# An antibody Fv against a helical surface of a Cupriavidus DUF1484 protein

A surface that sets acidic side chains beside nonpolar ones poses a double problem. A binder gains by covering the nonpolar groups, but it must compensate any carboxylate that it strips of water. The helical site on this target, a DUF1484 family protein from Cupriavidus, presented such a mixture.

Target sequence: MTTIDEMTNECLQQVRAGIDGVLVLLDHESERSEGCFSALCLLGMVKAQLDGLLAERERMLQRLVGVTGQSSSHHSAGNLA

Starting Fv: VH: QVQLQESGPGLVKPSETLSLTCTVSGFGFDTIYIHWVRQAPGKGLEWLGVIDDDGNPDYNTPFTSRLTISVDTSKNQFSLKLSSVTAADTAVYYCARQEGTALAHWGQGTLVTVSS VL: EIVLTQSPDFQSVTPKEKVTITCRASQSVFFILHWYQQKPDQSPKLLIKHATDLMSGIPSRFSGSGSGTDFTLTINSLEAEDAATYYCQQFWSKPYTFGQGTKLEIK

Predicted starting complex, target first:
């Protein structure tokens, strides 16, 4: 469970980094290439959606930690992170 | 490293032609896009035009009849000429190098005053 | 031609406070919008590329956000050296245009 969540996060960060890398390459090639400029704009919009989803995922995980950090009906403090 | 330096006369008489040079040092110029931008005293930035790596210029619309941007590849020099100047053309003139889709490198600028 | 309108034109700011500058485009420029800083008697300096991408060497107190037509530059804890004029610039479509500028002064 926790290990799977860590692997998911690492994968998502790798995807984000890969997209960022491609955006850098497309930006450079957009000096003379209308096709690269179009691709830059399209991939940039995909990246914006990914960033939004990752931010919402982080907010939801923090909210889950906050709920489990408050004692449950059994007064178990910090029983889930 | 690419370095840019503007040069030219600081004073130009009305109705004459303003002529400036941007000297670029560093890596080869076959991939260099140079933009010209000006700033009247106390005012904002105004894009004038660009020259591509083939030596073909593109101008901001108000300047198409008066502005010439060119390149001398043997000297790594980019030139700006603005004809029929008036006091409204008094400004600091910058050359800037495009990097990707942004103006990442700017010269120090040179003030040109149009006065009798 | 794409018109960029900045707000405010001028702001006098207390050190350590948060500063927000907005840029509104007359039509979408997607994220191809940049922010420049210009100190007195200096050339413009590229701060933020593509709305959000902080340039190397720029302090992390600077950030950018927005896309399409509405963009924001934020300075989270203003320092004295941040007194300057700030310009947004679109690189989406020729003619490339700048906002009119926002001058920040320190109280």
């Amino acid at each position: 469970m926790t290990t799977i969540d860590e692997m998911t996060n690492e994968c998502l960060q790798q995807v984000r980094a890969g997209i960022d890398g491609v955006l850098v390459l497309l930006d450079h090639e957009s000096e003379r290439s209308e096709g690269c400029f179009s691709a830059l704009c399209l991939l940039g919009m995909v990246k914006a959606q990914l960033d939004g989803l990752l931010a919402e995922r982080e907010r939801m995980l923090q909210r889950l930690v906050g709920v489990t950090g408050q004692s449950s009906s059994h007064h178990s403090a910090g029983n889930l992170a | 490293q690419v370095q840019l330096q503007e040069s030219g006369p600081g004073l130009v008489k009305p109705s004459e032609t303003l002529s400036l040079t941007c000297t670029v040092s560093g890596f080869g110029f076959d991939t260099i896009y140079i933009h010209w931008v000006r700033q009247a005293p106390g005012k904002g930035l105004e894009w004038l035009g660009v020259i591509d790596d083939d030596g073909n210029p593109d101008y901001n619309t108000p300047f198409t009849s008066r502005l010439t941007i060119s390149v001398d590849t043997s000297k790594n020099q980019f030139s700006l000429k603005l004809s029929s100047v008036t006091a409204a053309d008094t400004a600091v003139y910058y050359c800037a190098r495009q990097e990707g889709t942004a103006l990442a490198h700017w010269g120090q600028g040179t003030l040109v005053t149009v006065s009798s | 031609e794409i018109v960029l309108t900045q707000s405010p034109d001028f702001q006098s700011v207390t050190p350590k406070e948060k500063v927000t500058i907005t840029c509104r485009a007359s039509q979408s420029v997607f994220f191809i919008l940049h922010w420049y800083q210009q100190k007195p008697d200096q050339s413009p300096k590229l701060l933020i590329k593509h709305a959000t991408d902080l340039m190397s060497g720029i302090p992390s107190r600077f950030s950018g956000s927005g896309s399409g037509t509405d963009f924001t530059l934020t300075i989270n804890s203003l320092e004295a050296e941040d007194a300057a004029t700030y310009y947004c610039q679109q690189f989406w479509s020729k003619p490339y245009t700048f906002g009119q500028g926002t001058k920040l002064e320190i109280k």

The structures and outcomes described here were all computed, and no affinity was measured. Numbering is sequential along each chain; binder residues are marked VH or VL, and unmarked residues belong to the target.

In the starting model, VH loops, VL Lys49 and VL His50 met the acidic Asp27 and Glu31, while VL loops covered Phe37, Leu40, Cys41, Gly44 and Met45. Each round altered the best design so far, called the template, and was judged against it.

## The VL loops

Round 1 made the swap VL F31G in CDR-L1, where the phenylalanine had rested against Leu40, Cys41 and Gly44. Predicted affinity for the target decreased relative to the template. The variant could not be placed reliably on the target. Glycine probably left the nonpolar patch uncovered, and it may also have made the loop more flexible.

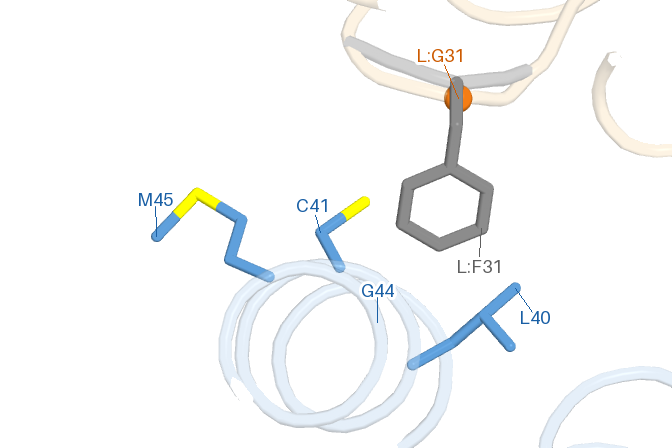
VL F31G laid onto the template's pose, with the old side chain gray, the new residue orange, and target Leu40, Cys41, Gly44 and Met45 blue. Dashes in these pictures mark polar contacts in a single prediction; the description keeps to bonds found in a majority of the models.

Round 2 introduced VL H50Y in CDR-L2, replacing a histidine that hydrogen-bonded to Asp27 and lay against both it and Leu40. After the swap, modelled affinity was lower. No dependable binding geometry emerged. Tyrosine can also donate a hydrogen bond, but its longer reach may have been a poor match for the carboxylate.

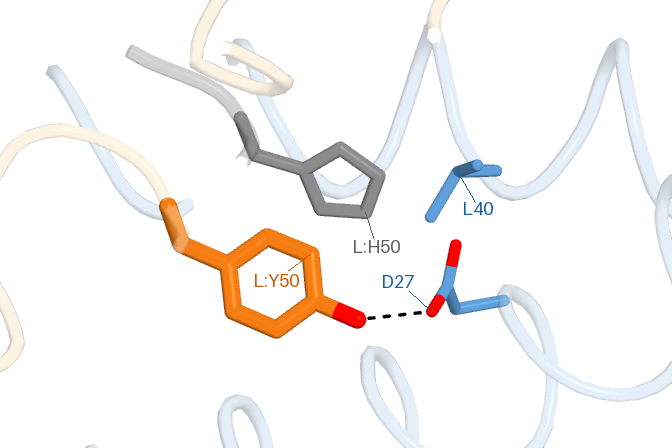
VL H50Y beside target Asp27 and Leu40.

In round 3, VL F91L replaced a CDR-L3 ring that only grazed Phe37. Built into the template, the swap was predicted to loosen binding. The resulting pose was uncertain. So faint a contact hardly explained the loss, and the ring may instead have supported the neighbouring loops.

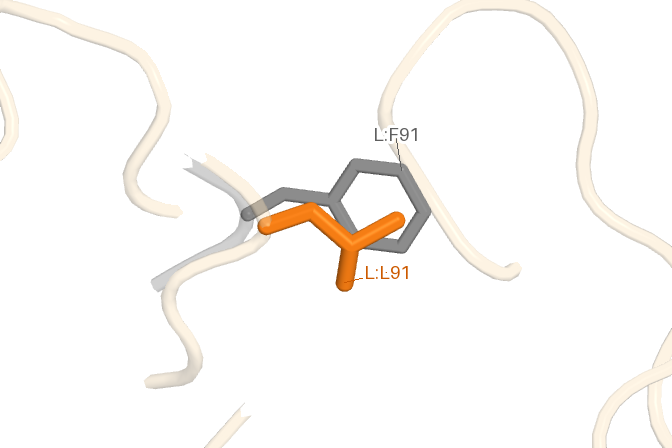
VL F91L laid onto the template's pose, with no target residue near enough to draw.

## CDR-H3 and the side chains around Phe37

Round 4 combined VH G100I + VL H50I. The glycine's backbone had hydrogen-bonded to Glu31, and the histidine had engaged Asp27 and Leu40. Computed affinity fell below that of the template, and the new contacts could not be assigned. Isoleucine could have strained CDR-H3 at one position or cost a hydrogen bond at the other, but the effects were not separable.

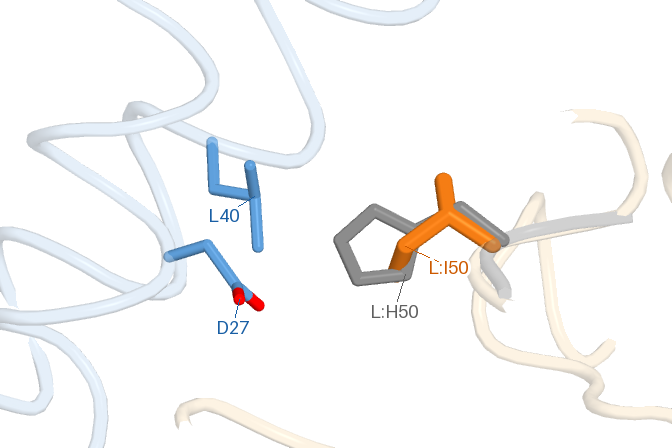
VL H50I laid onto the template's pose, near target Asp27 and Leu40.

Round 5 tested VH T101Y. The threonine had hydrogen-bonded to Asp27 through both backbone and side chain while leaning on Phe37. With tyrosine there, expected affinity was lower. The model gave no trustworthy arrangement, plausibly because a large ring could not reproduce the short reach of the threonine hydroxyl.

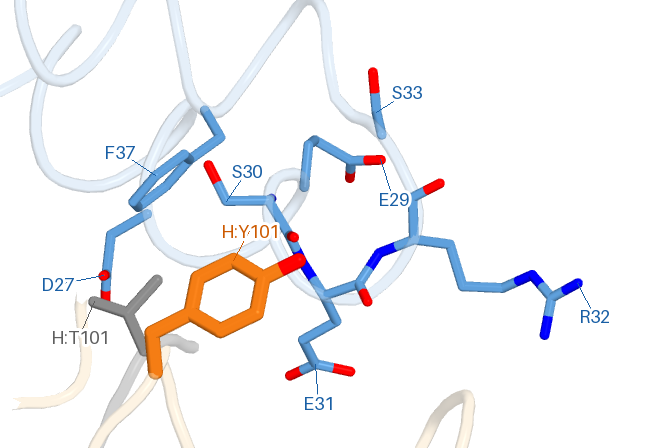
VH T101Y laid onto the template's pose, among target residues including Asp27, Ser30, Glu31 and Phe37.

Round 6 made VL I32V, shortening a CDR-L1 side chain that touched Phe37 and Cys41. This swap loosened modelled binding and left the pose unresolved. Valine is only a methylene smaller, which suggested that this spot needed to be closely filled.

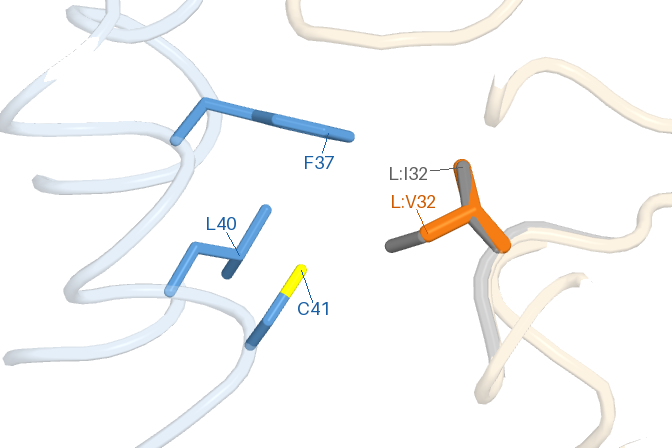
VL I32V laid onto the template's pose, facing target Phe37, Leu40 and Cys41.

Round 7 returned to the ring at the edge of Phe37 with VL F91K. Against the template, predicted affinity decreased. No reliable complex was obtained. A flexible, charged chain was presumably a poor substitute for aromatic packing within the binder.

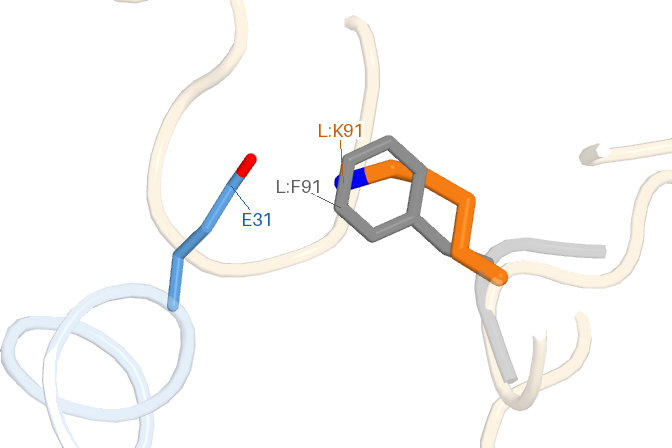
VL F91K with target Glu31.

Round 8 paired VH D52E + VL W92V. The CDR-H2 aspartate had made no lasting contact with the target, whereas the CDR-L3 tryptophan had covered Phe37 and Cys41. After these swaps, predicted affinity was higher, and the variant became the template. VH Glu52 likewise found no steady partner, and VL Val92 merely brushed Phe37. Elsewhere, however, VL Ile32 gained contact with Leu40, and the framework residue VL Ser67 reached Met45. The Fv may have settled differently on the helical surface, although neither swap could be credited alone.

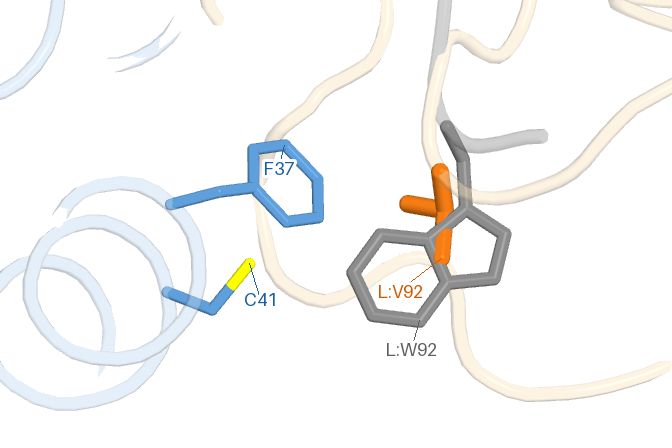
VL W92V beside target Phe37 and Cys41.

## The acidic patch at Asp27 and Glu31

Round 9 applied VH T101K to the threonine that bonded to Asp27 and touched Phe37. Placed in the new template, it weakened computed binding. The lysine lay along Ser30 and Phe37, with neither the former hydrogen bonds nor a salt bridge to Asp27. Together with the tyrosine variant, this implied that threonine's compact geometry mattered more than added bulk or complementary charge.

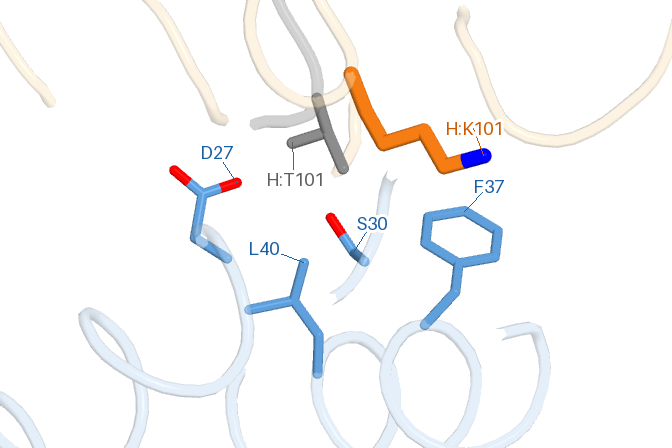
VH T101K with target Asp27, Ser30, Phe37 and Leu40.

Round 10 made VL K49Y at a framework lysine that formed a salt bridge with Asp27. Predicted affinity dropped sharply from the template's level, and the variant had no well-defined pose. Neutral tyrosine could not offset the aspartate's charge, which probably made that carboxylate much costlier to cover.

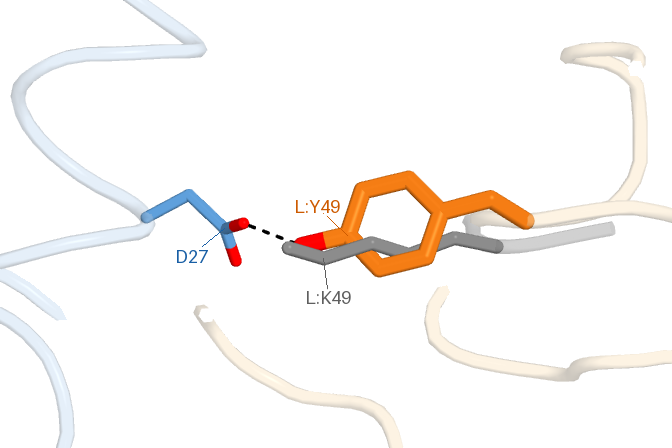
VL K49Y beside target Asp27.

In round 11, VH Y33F altered a CDR-H1 tyrosine that lay against Glu31 and hydrogen-bonded to its backbone. Afterwards, modelled affinity was about the same, and the template was kept. Phenylalanine retained the packing without the hydrogen bond, so the hydroxyl had apparently brought little net benefit.

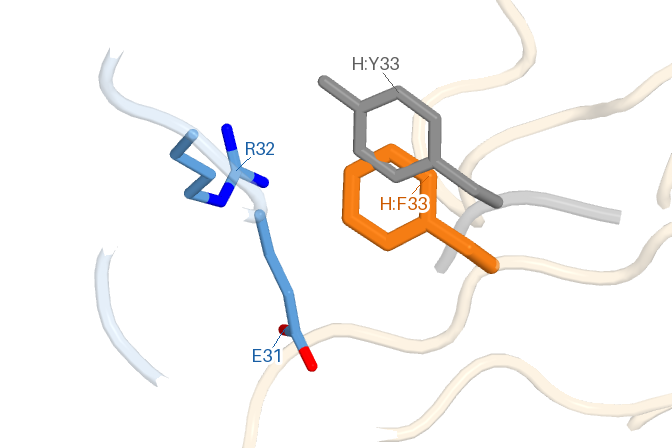
VH Y33F near target Glu31 and Arg32.

Round 12 exchanged the same tyrosine, with its packing and hydrogen bond at Glu31, through VH Y33L. The swap was predicted to tighten binding and was carried into the template. Leucine still rested on Glu31, so the contacts alone did not explain its advantage over phenylalanine. A smaller aliphatic group may have fitted the glutamate's methylenes better than either ring.

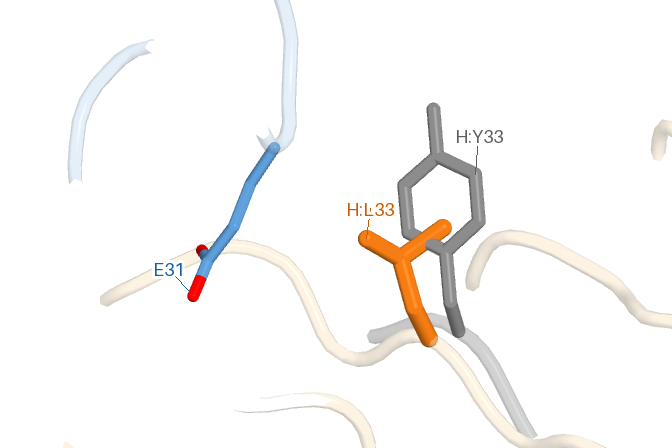
VH Y33L against target Glu31.

Round 13 introduced VH E99G in CDR-H3, removing a glutamate that had only marginal contact with Asp27 and Glu31. Compared with the template, expected affinity decreased greatly. No binding mode could be assigned with confidence. Although removing an acid near other acids can relieve repulsion, this glutamate may have helped hold a loop shape that glycine could not maintain.

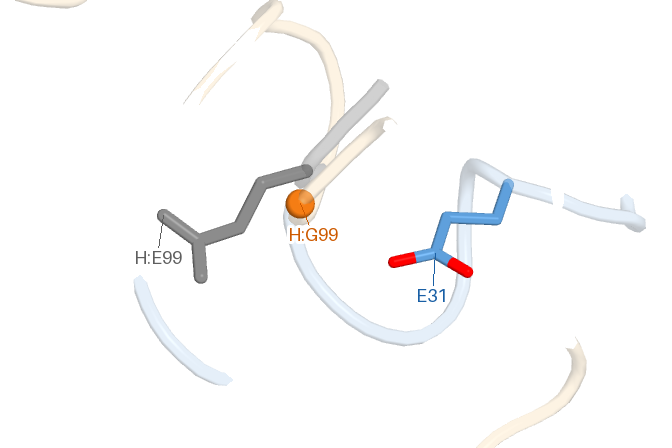
VH E99G near target Glu31.

## CDR-L3 at the nonpolar patch

Round 14 tested VL F91Q, again replacing the ring that skimmed Phe37. After the swap, computed affinity was far lower. Glutamine skimmed Phe37 too, so target contacts did not account for the difference. The leucine, lysine and glutamine variants were all consistent with a structural role for phenylalanine within the Fv.

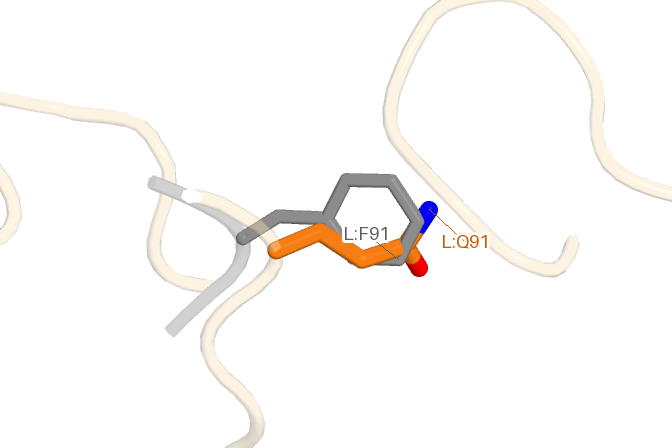
VL F91Q, with no target residue near enough to draw.

Round 15 made VL V92Y, at a valine that in the current template sat against Phe37. The swap tightened predicted binding and was retained. Tyrosine kept that contact and extended to Cys41, probably covering more of the nonpolar surface. The original tryptophan had reached the same residues, so tyrosine may have offered similar coverage with less bulk, though the two were never compared directly.

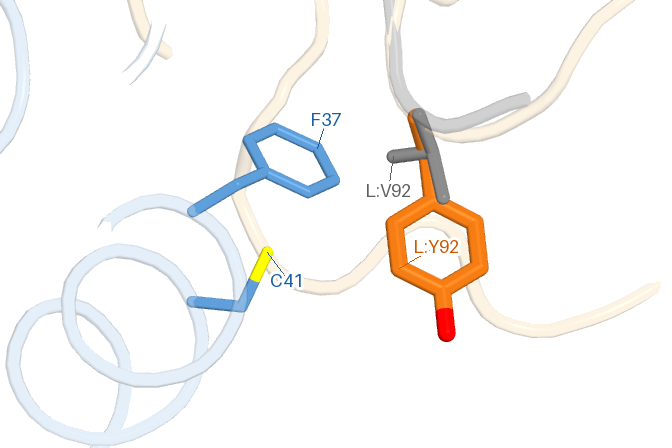
VL V92Y against target Phe37 and Cys41.

## The interface as a whole

The best design overall carried VH Y33L + VH D52E + VL W92Y relative to the start. Its predicted binding was far better than that of the starting Fv, and its interface was modelled with moderate confidence.

Final Fv: VH: QVQLQESGPGLVKPSETLSLTCTVSGFGFDTILIHWVRQAPGKGLEWLGVIEDDGNPDYNTPFTSRLTISVDTSKNQFSLKLSSVTAADTAVYYCARQEGTALAHWGQGTLVTVSS VL: EIVLTQSPDFQSVTPKEKVTITCRASQSVFFILHWYQQKPDQSPKLLIKHATDLMSGIPSRFSGSGSGTDFTLTINSLEAEDAATYYCQQFYSKPYTFGQGTKLEIK

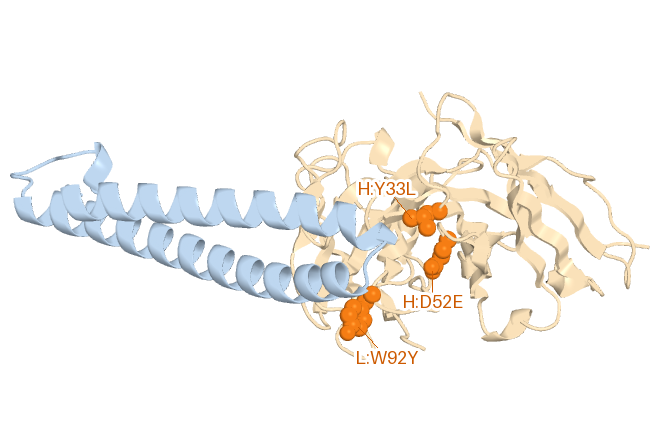
The whole final complex, with the target pale blue, the binder pale orange, and side chains that differ from the start as orange spheres.

At Asp27, the predictions favored precisely placed polar partners: the positive charge of VL Lys49 and hydrogen bonds from VL His50 and the compact VH Thr101. At Glu31, the preferred design used the backbone of VH Gly100 and a leucine at VH 33, where no hydroxyl was needed. The patch from Phe37 to Met45 was best served by broad hydrophobic cover from VL Phe31, VL Ile32 and VL Tyr92, with VL Phe30 and VL Ser67 meeting Met45.

The predictions disfavored trimming VL Phe31 or VL Ile32, enlarging VH Thr101, replacing VL His50 or giving up the salt bridge to Asp27. They also favored keeping VH Glu99 and VL Phe91, which scarcely touched the target but may have held the contacting loops in place.